# Shaping a nanobody against a DUF7660 protein

Target, a DUF7660 domain-containing protein from Rhizobiaceae: MNIESVIDQQSFLEYLASIRTDFESGAVRWENTDLASYLEAMSAWLKDSAPQSEANPWKLAAFLLQAGAFYE

Starting nanobody: QWQLVESGGGLVQAGGSLRLSCTASGFTLAIYIAGWYRQTAGNEREWVAFIRPLGGTEYADSVKGRFTISRDNAKNTVYLQMNSLKPEDTAVYYCATAIRRGTRPIPDNAYWGQGTPVTVSS

Predicted starting complex, target first:
């Protein structure tokens, strides 16, 4: 699911499900595969992205999920 | 495997415009700083522009006001719109990213495309 399509709660829930499926299937190799690393990567990405200009909180949340998985 | 592929280069007359594209595969470009460099024969790659996740941009003084970097995250693509082109803009243009936290791509740490040549004739 494409991150740009995330605009509201429903599309965010669909994105969240897709991220979970990607992790469980092993079809997409995550950089951060334990919870502590995932949470740390989300925090680091948001800090590195300041000042952020994304006004849509659902889209910002989708970016955080993506960063948690892949930001290194 | 991670790739960057540039396109859109060519021959253009001075004063003209050209739009370069760089499409990533194997990774999500949207969460990293991406940029453009250019290189003339016998010289080191010269920085042109950077774009941050969420939209912040930086430009070299030599292109400021003439070039615009942008991205389309749905296409995993970064663009360089080049206007008011001059003969000194003639170079091979490279897309780059460090695929690393908060890191501007530089020659020592970047993943690079193969380049797209731009020739600006007078």
């Amino acid at each position: 699911m494409n991150i740009e399509s995330v605009i509201d709660q429903q599309s965010f829930l669909e994105y969240l499900a897709s991220i979970r499926t990607d992790f469980e299937s092993g079809a997409v190799r995550w950089e951060n595969t334990d919870l502590a690393s995932y949470l740390e990567a989300m925090s680091a990405w948001l800090k590195d992205s300041a000042p952020q200009s994304e006004a849509n909180p659902w889209k910002l949340a989708a970016f955080l999920l993506q960063a948690g998985a892949f930001y290194e | 495997q991670w790739q960057l592929v540039e396109s859109g280069g060519g021959l253009v007359q001075a004063g003209g415009s050209l739009r370069l594209s760089c499409t990533a595969s194997g990774f999500t470009l949207a969460i990293y700083i991406a940029g453009w460099y250019r290189q003339t024969a016998g010289n080191e790659r010269e920085w042109v522009a950077f774009i941050r996740p969420l939209g912040g941009t930086e430009y070299a003084d030599s292109v400021k006001g003439r070039f615009t970097i942008s991205r389309d995250n749905a296409k995993n693509t970064v663009y360089l719109q080049m206007n008011s082109l001059k003969p000194e803009d003639t170079a091979v243009y490279y897309c780059a990213t460090a695929i690393r936290r908060g890191t501007r791509p530089i020659p020592d740490n970047a993943y690079w495309g193969q380049g797209t040549p731009v020739t600006v004739s007078s």

The site is largely helical, including target residues E40, A44, W45, F63, Q66 and F70, with Y71 and E72 at the chain's end. The binder's CDR1 lies against W45, Q66, F70 and Y71, its CDR2 meets W45 and F63, and its CDR3 reaches E40, A44, Y71 and E72. Its framework touches target E4.

Numbering is sequential along each chain and follows no antibody scheme. All structures and binding outcomes here are computed predictions, with nothing measured. Each mutant is built from and compared with the current lead, the best design so far.

## 1. I99K

Binder I99, in CDR3, only grazes target E72. What does lysine do in its place?

Prediction: The change is expected to help, and I99K is carried forward. K99 makes no steady target contact, so contacts do not explain the gain. A positive charge may simply suit the acidic surroundings.

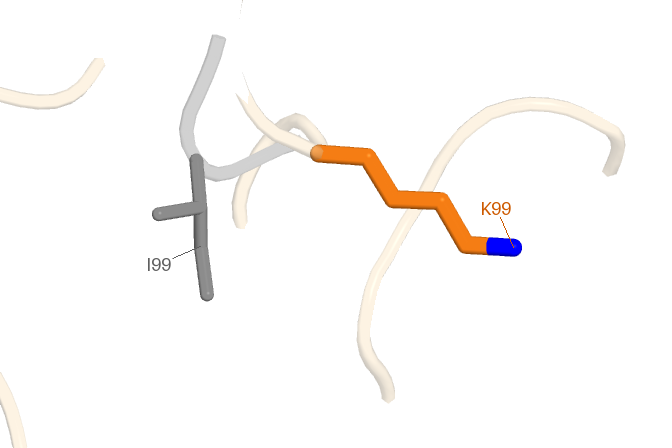
I99K, with the old binder laid onto the new pose, the old side chain gray and the new orange; target residues, blue in close-ups, are too distant to draw here. The close-ups each come from a single predicted structure, whose polar contacts are dashed; a bond that most other predictions lack is treated as absent in the text.

## 2. R101G

In CDR3, R101 forms a salt bridge with target E40 and rests against A44. What if glycine removes that side chain?

Prediction: R101G is expected to help and joins the current lead. The G101 backbone hydrogen-bonds to target Y71, binder K99 gains a salt bridge with target E72, and binder T103 leaves target D48. Glycine's flexibility may let the loop settle more favorably.

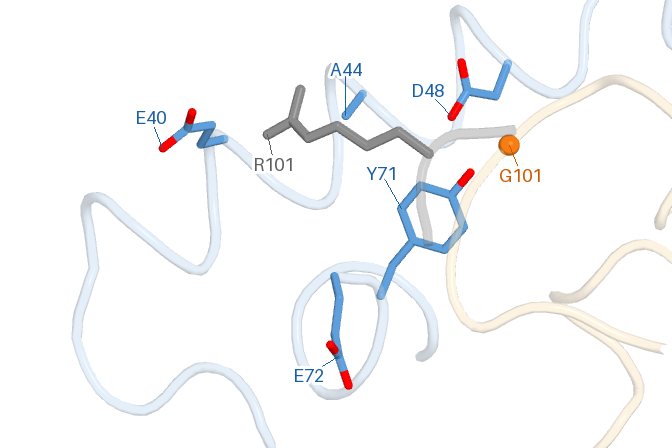
R101G with target E40, A44, D48, Y71 and E72.

## 3. R100L

The neighboring CDR3 residue, R100, lies against target Y71 and E72. How does leucine fare there?

Prediction: It is expected to hurt badly. L100 has no steady contact, and binder K99 loses its salt bridge. Leucine probably lacks the reach and charge that this acidic patch favors.

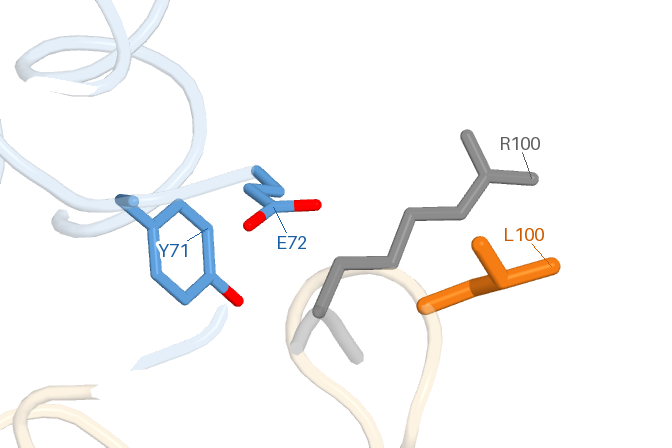
R100L beside target Y71 and E72.

## 4. L54N

Binder L54, in CDR2, touches target W45, Q52, E54 and F63, and its backbone hydrogen-bonds to target S53. What follows from a change to asparagine?

Prediction: This is expected to hurt greatly. N54 keeps the backbone bond and adds hydrogen bonds to the target backbone at S49 and P51, but loses leucine's packing partners. The polar bonds apparently cannot replace hydrophobic contact with W45 and F63.

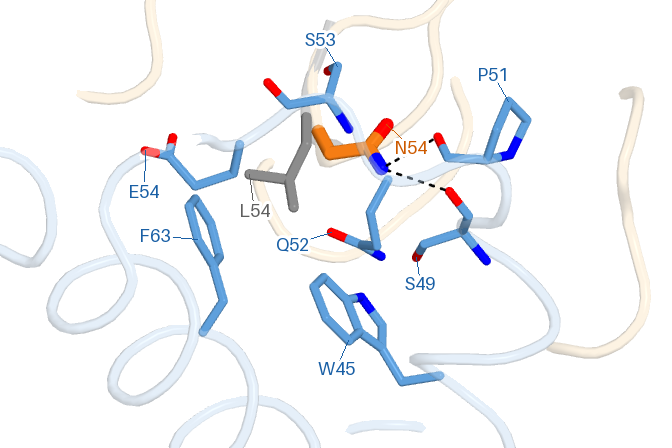
L54N among target W45, S49, P51, Q52, S53, E54 and F63.

## 5. R52F

CDR2 residue R52 brushes target D48, S49 and A50. What difference does phenylalanine make?

Prediction: Essentially none is expected, so the current lead keeps R52. F52 settles against target A50 and P51, and binder T103 regains target D48, but these contacts seem to bring little net benefit.

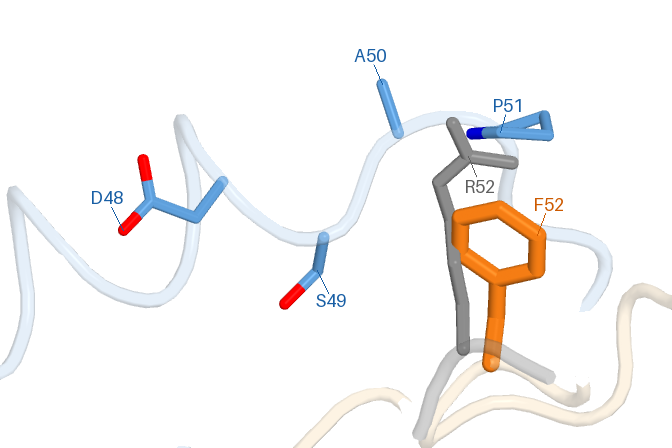
R52F near target D48, S49, A50 and P51.

## 6. I31W

I31, in CDR1, nestles among target W45, Q66, A67, F70 and Y71, with a backbone hydrogen bond to W45. What happens with tryptophan here?

Prediction: Tryptophan is expected to hurt severely. The backbone bond survives, but only Q66 remains as a packing partner, and binder N73 loses target E4. The large ring probably cannot fit where isoleucine sits.

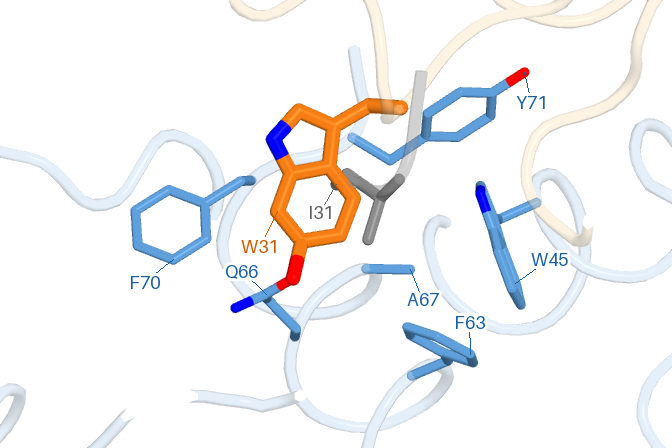
I31W with target W45, F63, Q66, A67, F70 and Y71.

## 7. Y32M

Y32, also in CDR1, leans on target Y71 and hydrogen-bonds to the backbone of F70. How does methionine compare?

Prediction: The swap is expected to hurt. M32 still touches Y71, but the hydrogen bond goes, as does binder K99's contact with target E72. A flexible chain may support this region less well than a rigid aromatic ring.

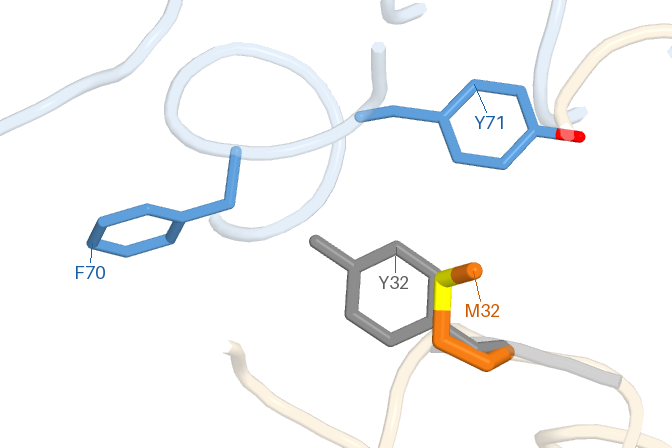
Y32M beside target F70 and Y71.

## 8. K99L

In the current lead, CDR3's K99 touches target E72 and forms a salt bridge with it. What if it becomes leucine?

Prediction: Binding is expected to stay about the same, and K99 remains. L99 only skims target Y71, and binder Y32 loses its bond to target F70, while CDR2 gains contacts with target S49 and L60. Neither the salt bridge nor that hydrogen bond appears essential.

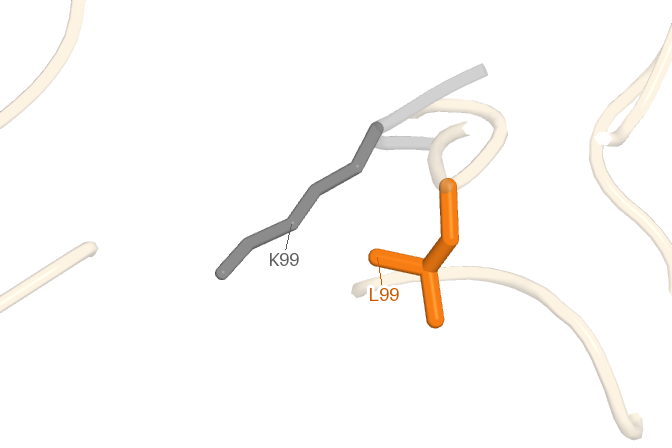
K99L, with the old binder laid onto the new pose and no target residue near enough to draw.

## 9. I33Y and R52N

I33 in CDR1 has no steady target contact, while R52 in CDR2 grazes target D48, S49 and A50. What do tyrosine at 33 and asparagine at 52 do together?

Prediction: The pair is expected to hurt. Y33 finds no steady partner either, and N52 rests against target A50. The contacts do not explain the decline, and neither change can be blamed alone.

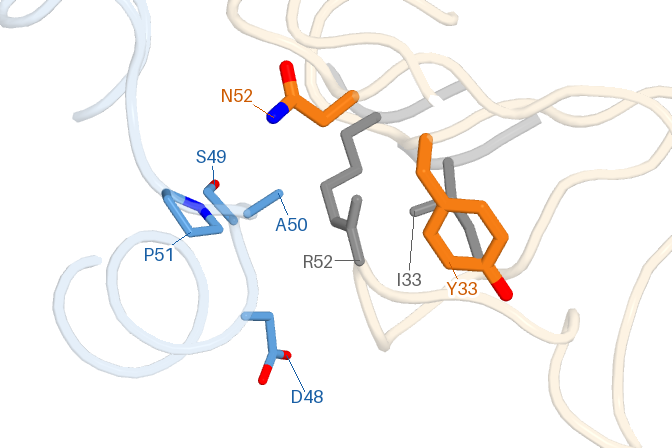
I33Y and R52N with target D48, S49, A50 and P51.

## 10. L29F and R52F

CDR1's L29 lacks steady target contact, and CDR2's R52 lightly meets target D48, S49 and A50. What if both become phenylalanine?

Prediction: Together they are expected to help, and both enter the current lead. F29 has no steady contact and F52 only brushes D48 and S49, but binder T28 now lies against target Q66 and F70. Since R52F alone is neutral, L29F seems to contribute, by itself or with F52, perhaps by adjusting CDR1's shape.

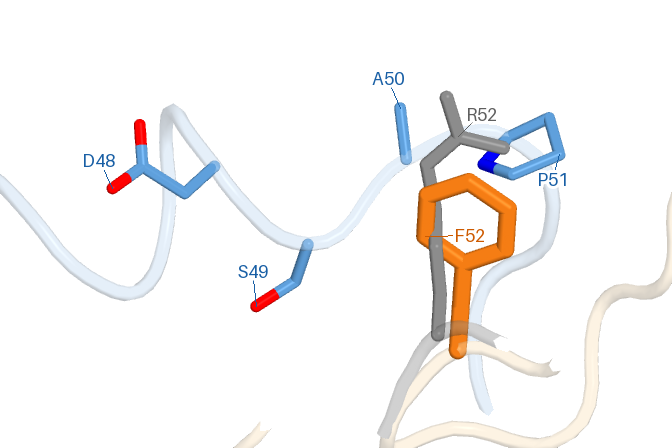
R52F beside target D48, S49, A50 and P51.

## 11. R100Y

CDR3's R100 now forms a salt bridge with target E40, contacts A44, Y71 and E72, and shares a backbone hydrogen bond with E72. What is the effect of tyrosine?

Prediction: R100Y is expected to hurt sharply. The mutant cannot be placed reliably on the target, so its contacts are unknown. Losing arginine's charge beside E40 is a plausible cause.

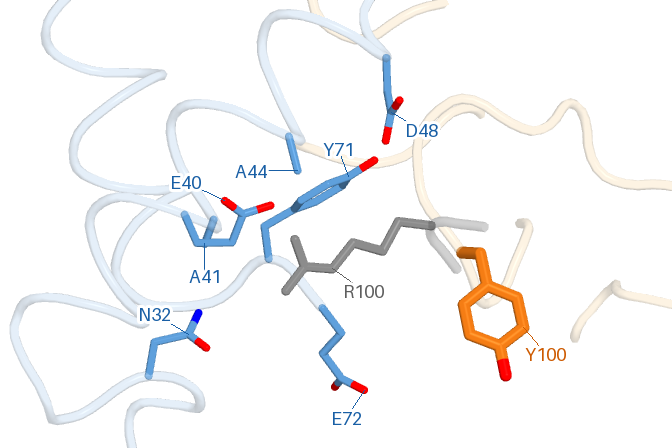
R100Y with target residues including E40, A44, Y71 and E72.

## 12. T28S

T28, in CDR1, sits against target Q66 and F70. How does serine, one methyl group smaller, perform?

Prediction: Serine is expected to hurt. It hydrogen-bonds to Q66 but gives up the packing against both residues, suggesting that threonine's methyl group provides useful nonpolar contact.

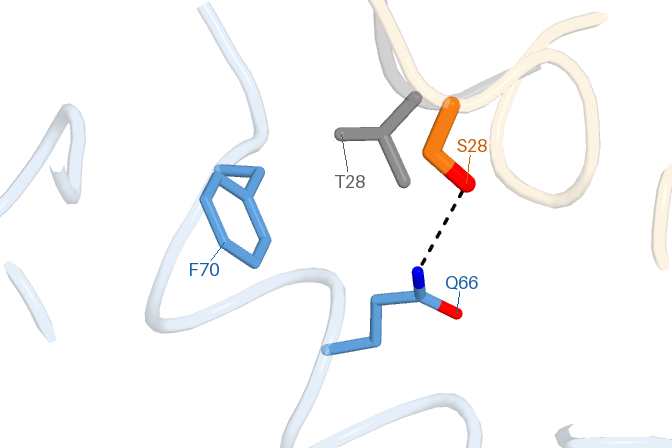
T28S beside target Q66 and F70.

## 13. F52H and P53A

In CDR2, F52 skims target D48 and S49, and P53 rests on target W45. What comes of histidine at 52 with alanine at 53?

Prediction: This combination is expected to hurt. H52 has no steady contact, while A53 still touches W45. Binder T28 loses target F70, and binder R100 loses target A44. Removing proline may loosen the loop, but the two effects cannot be separated.

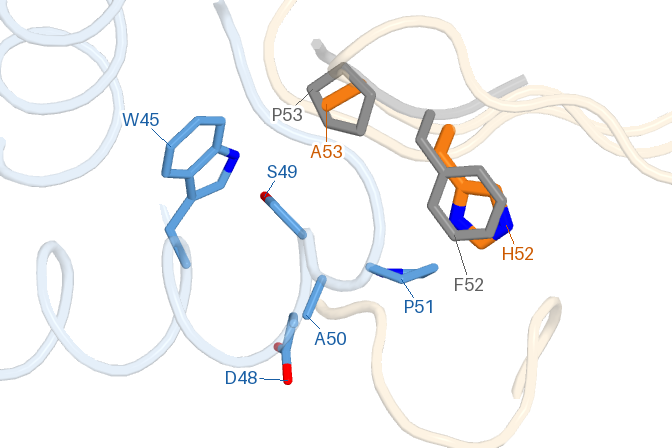
F52H and P53A with target W45, D48, S49, A50 and P51.

## 14. I31F

CDR1's I31 still contacts target W45, Q66, A67, F70 and Y71. What does phenylalanine do in this pocket?

Prediction: It is expected to hurt a great deal. F31 keeps W45 and Q66 and reaches target F63, but loses A67, F70 and Y71. Binder T28's packing also disappears. As with tryptophan, an aromatic ring seems too bulky to sit as isoleucine does.

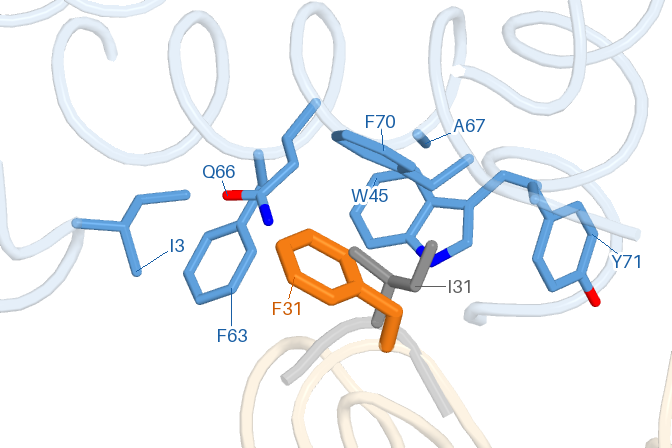
I31F among target residues including W45, F63, Q66, A67, F70 and Y71.

## 15. I31D and G55T

I31 occupies that largely hydrophobic pocket, whereas G55 in CDR2 has no steady target contact. What if they become aspartate and threonine, respectively?

Prediction: The two changes are expected to hurt heavily, and no reliable binding arrangement emerges. Burying a charge among aromatic rings would probably be costly, although G55T may also contribute.

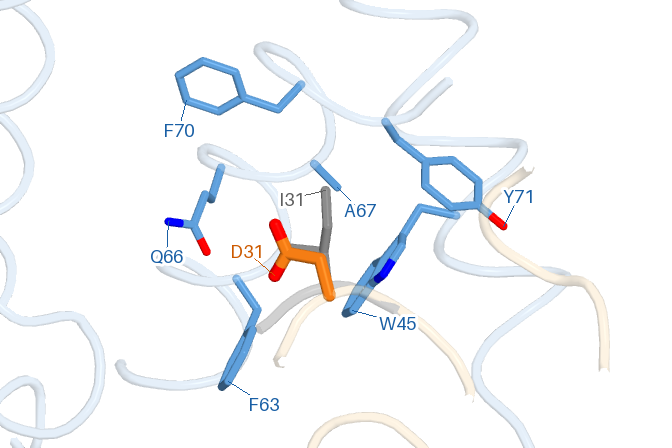
I31D, laid onto the earlier design's pose, with target W45, F63, Q66, A67, F70 and Y71.

## 16. K99V and R100E

In CDR3, K99 pairs with target E72, while R100 pairs with target E40 and touches A44, Y71 and E72. How do valine at 99 and glutamate at 100 fare?

Prediction: They are expected to hurt severely. Neither new residue holds a steady contact, and binder W2 loses target E72. Repulsion between glutamate and the acidic patch would fit the other results at 100, though this mutant does not isolate it.

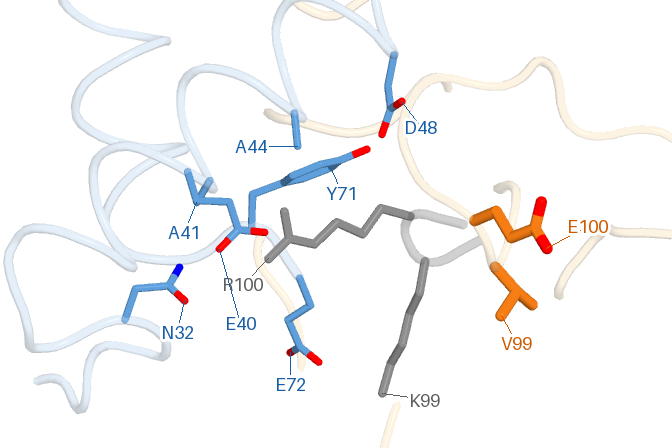
K99V and R100E with target residues including E40, A44, Y71 and E72.

## 17. P53Y

CDR2's P53 lies against target W45. What happens when tyrosine takes its place?

Prediction: The change is expected to hurt greatly. Y53 keeps W45 and adds target S49, but packing is lost between binder N73 and target E4, and between binder K99 and target E72. A compact, rigid proline may seat the binder better than a large ring does.

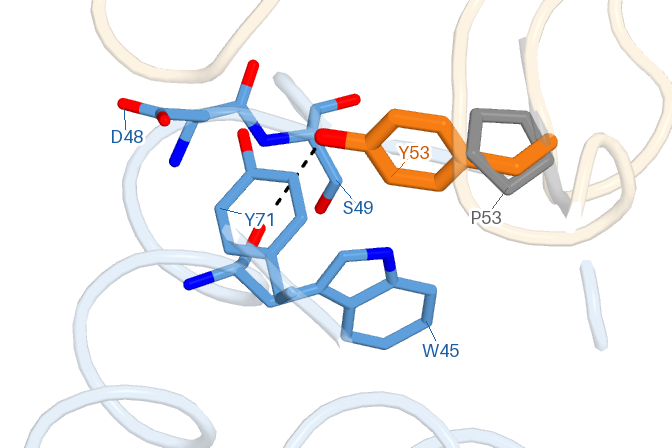
P53Y with target W45, D48, S49 and Y71.

## What does this target want from a binder?

The best design carries L29F, R52F, I99K and R101G. It is predicted to bind far better than the starting nanobody, with moderate confidence in the modelled interface.

Final nanobody: QWQLVESGGGLVQAGGSLRLSCTASGFTFAIYIAGWYRQTAGNEREWVAFIFPLGGTEYADSVKGRFTISRDNAKNTVYLQMNSLKPEDTAVYYCATAKRGGTRPIPDNAYWGQGTPVTVSS

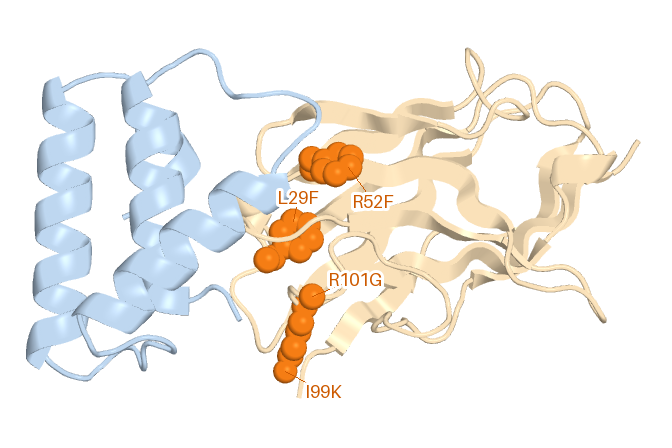
The whole final complex, with the target pale blue, the binder pale orange and side chains that differ from the start as orange spheres.

The predictions favor a closely fitted hydrophobic center. Binder position 31 suits a branched aliphatic side chain, isoleucine, among target W45, A67, F70 and Y71. Around it, they favor compact P53 against target W45, nonpolar L54 against target L60 and F63, aromatic Y32 against target Y71, and T28, with its methyl group, against target Q66 and F70.

At the target's acidic patch, E40 and E72, they favor arginine at binder position 100 followed by glycine at 101. Lysine at 99 improves on isoleucine, though leucine does about as well. Phenylalanine at 29, together with F52, appears to help indirectly.

The changes to avoid in the binder are aromatic bulk at 31 or 53, probably a charge at 31, a small polar residue at 54, and the loss of R100. In these models, new hydrogen bonds at 28 and 54 do not make up for the nonpolar packing they replace.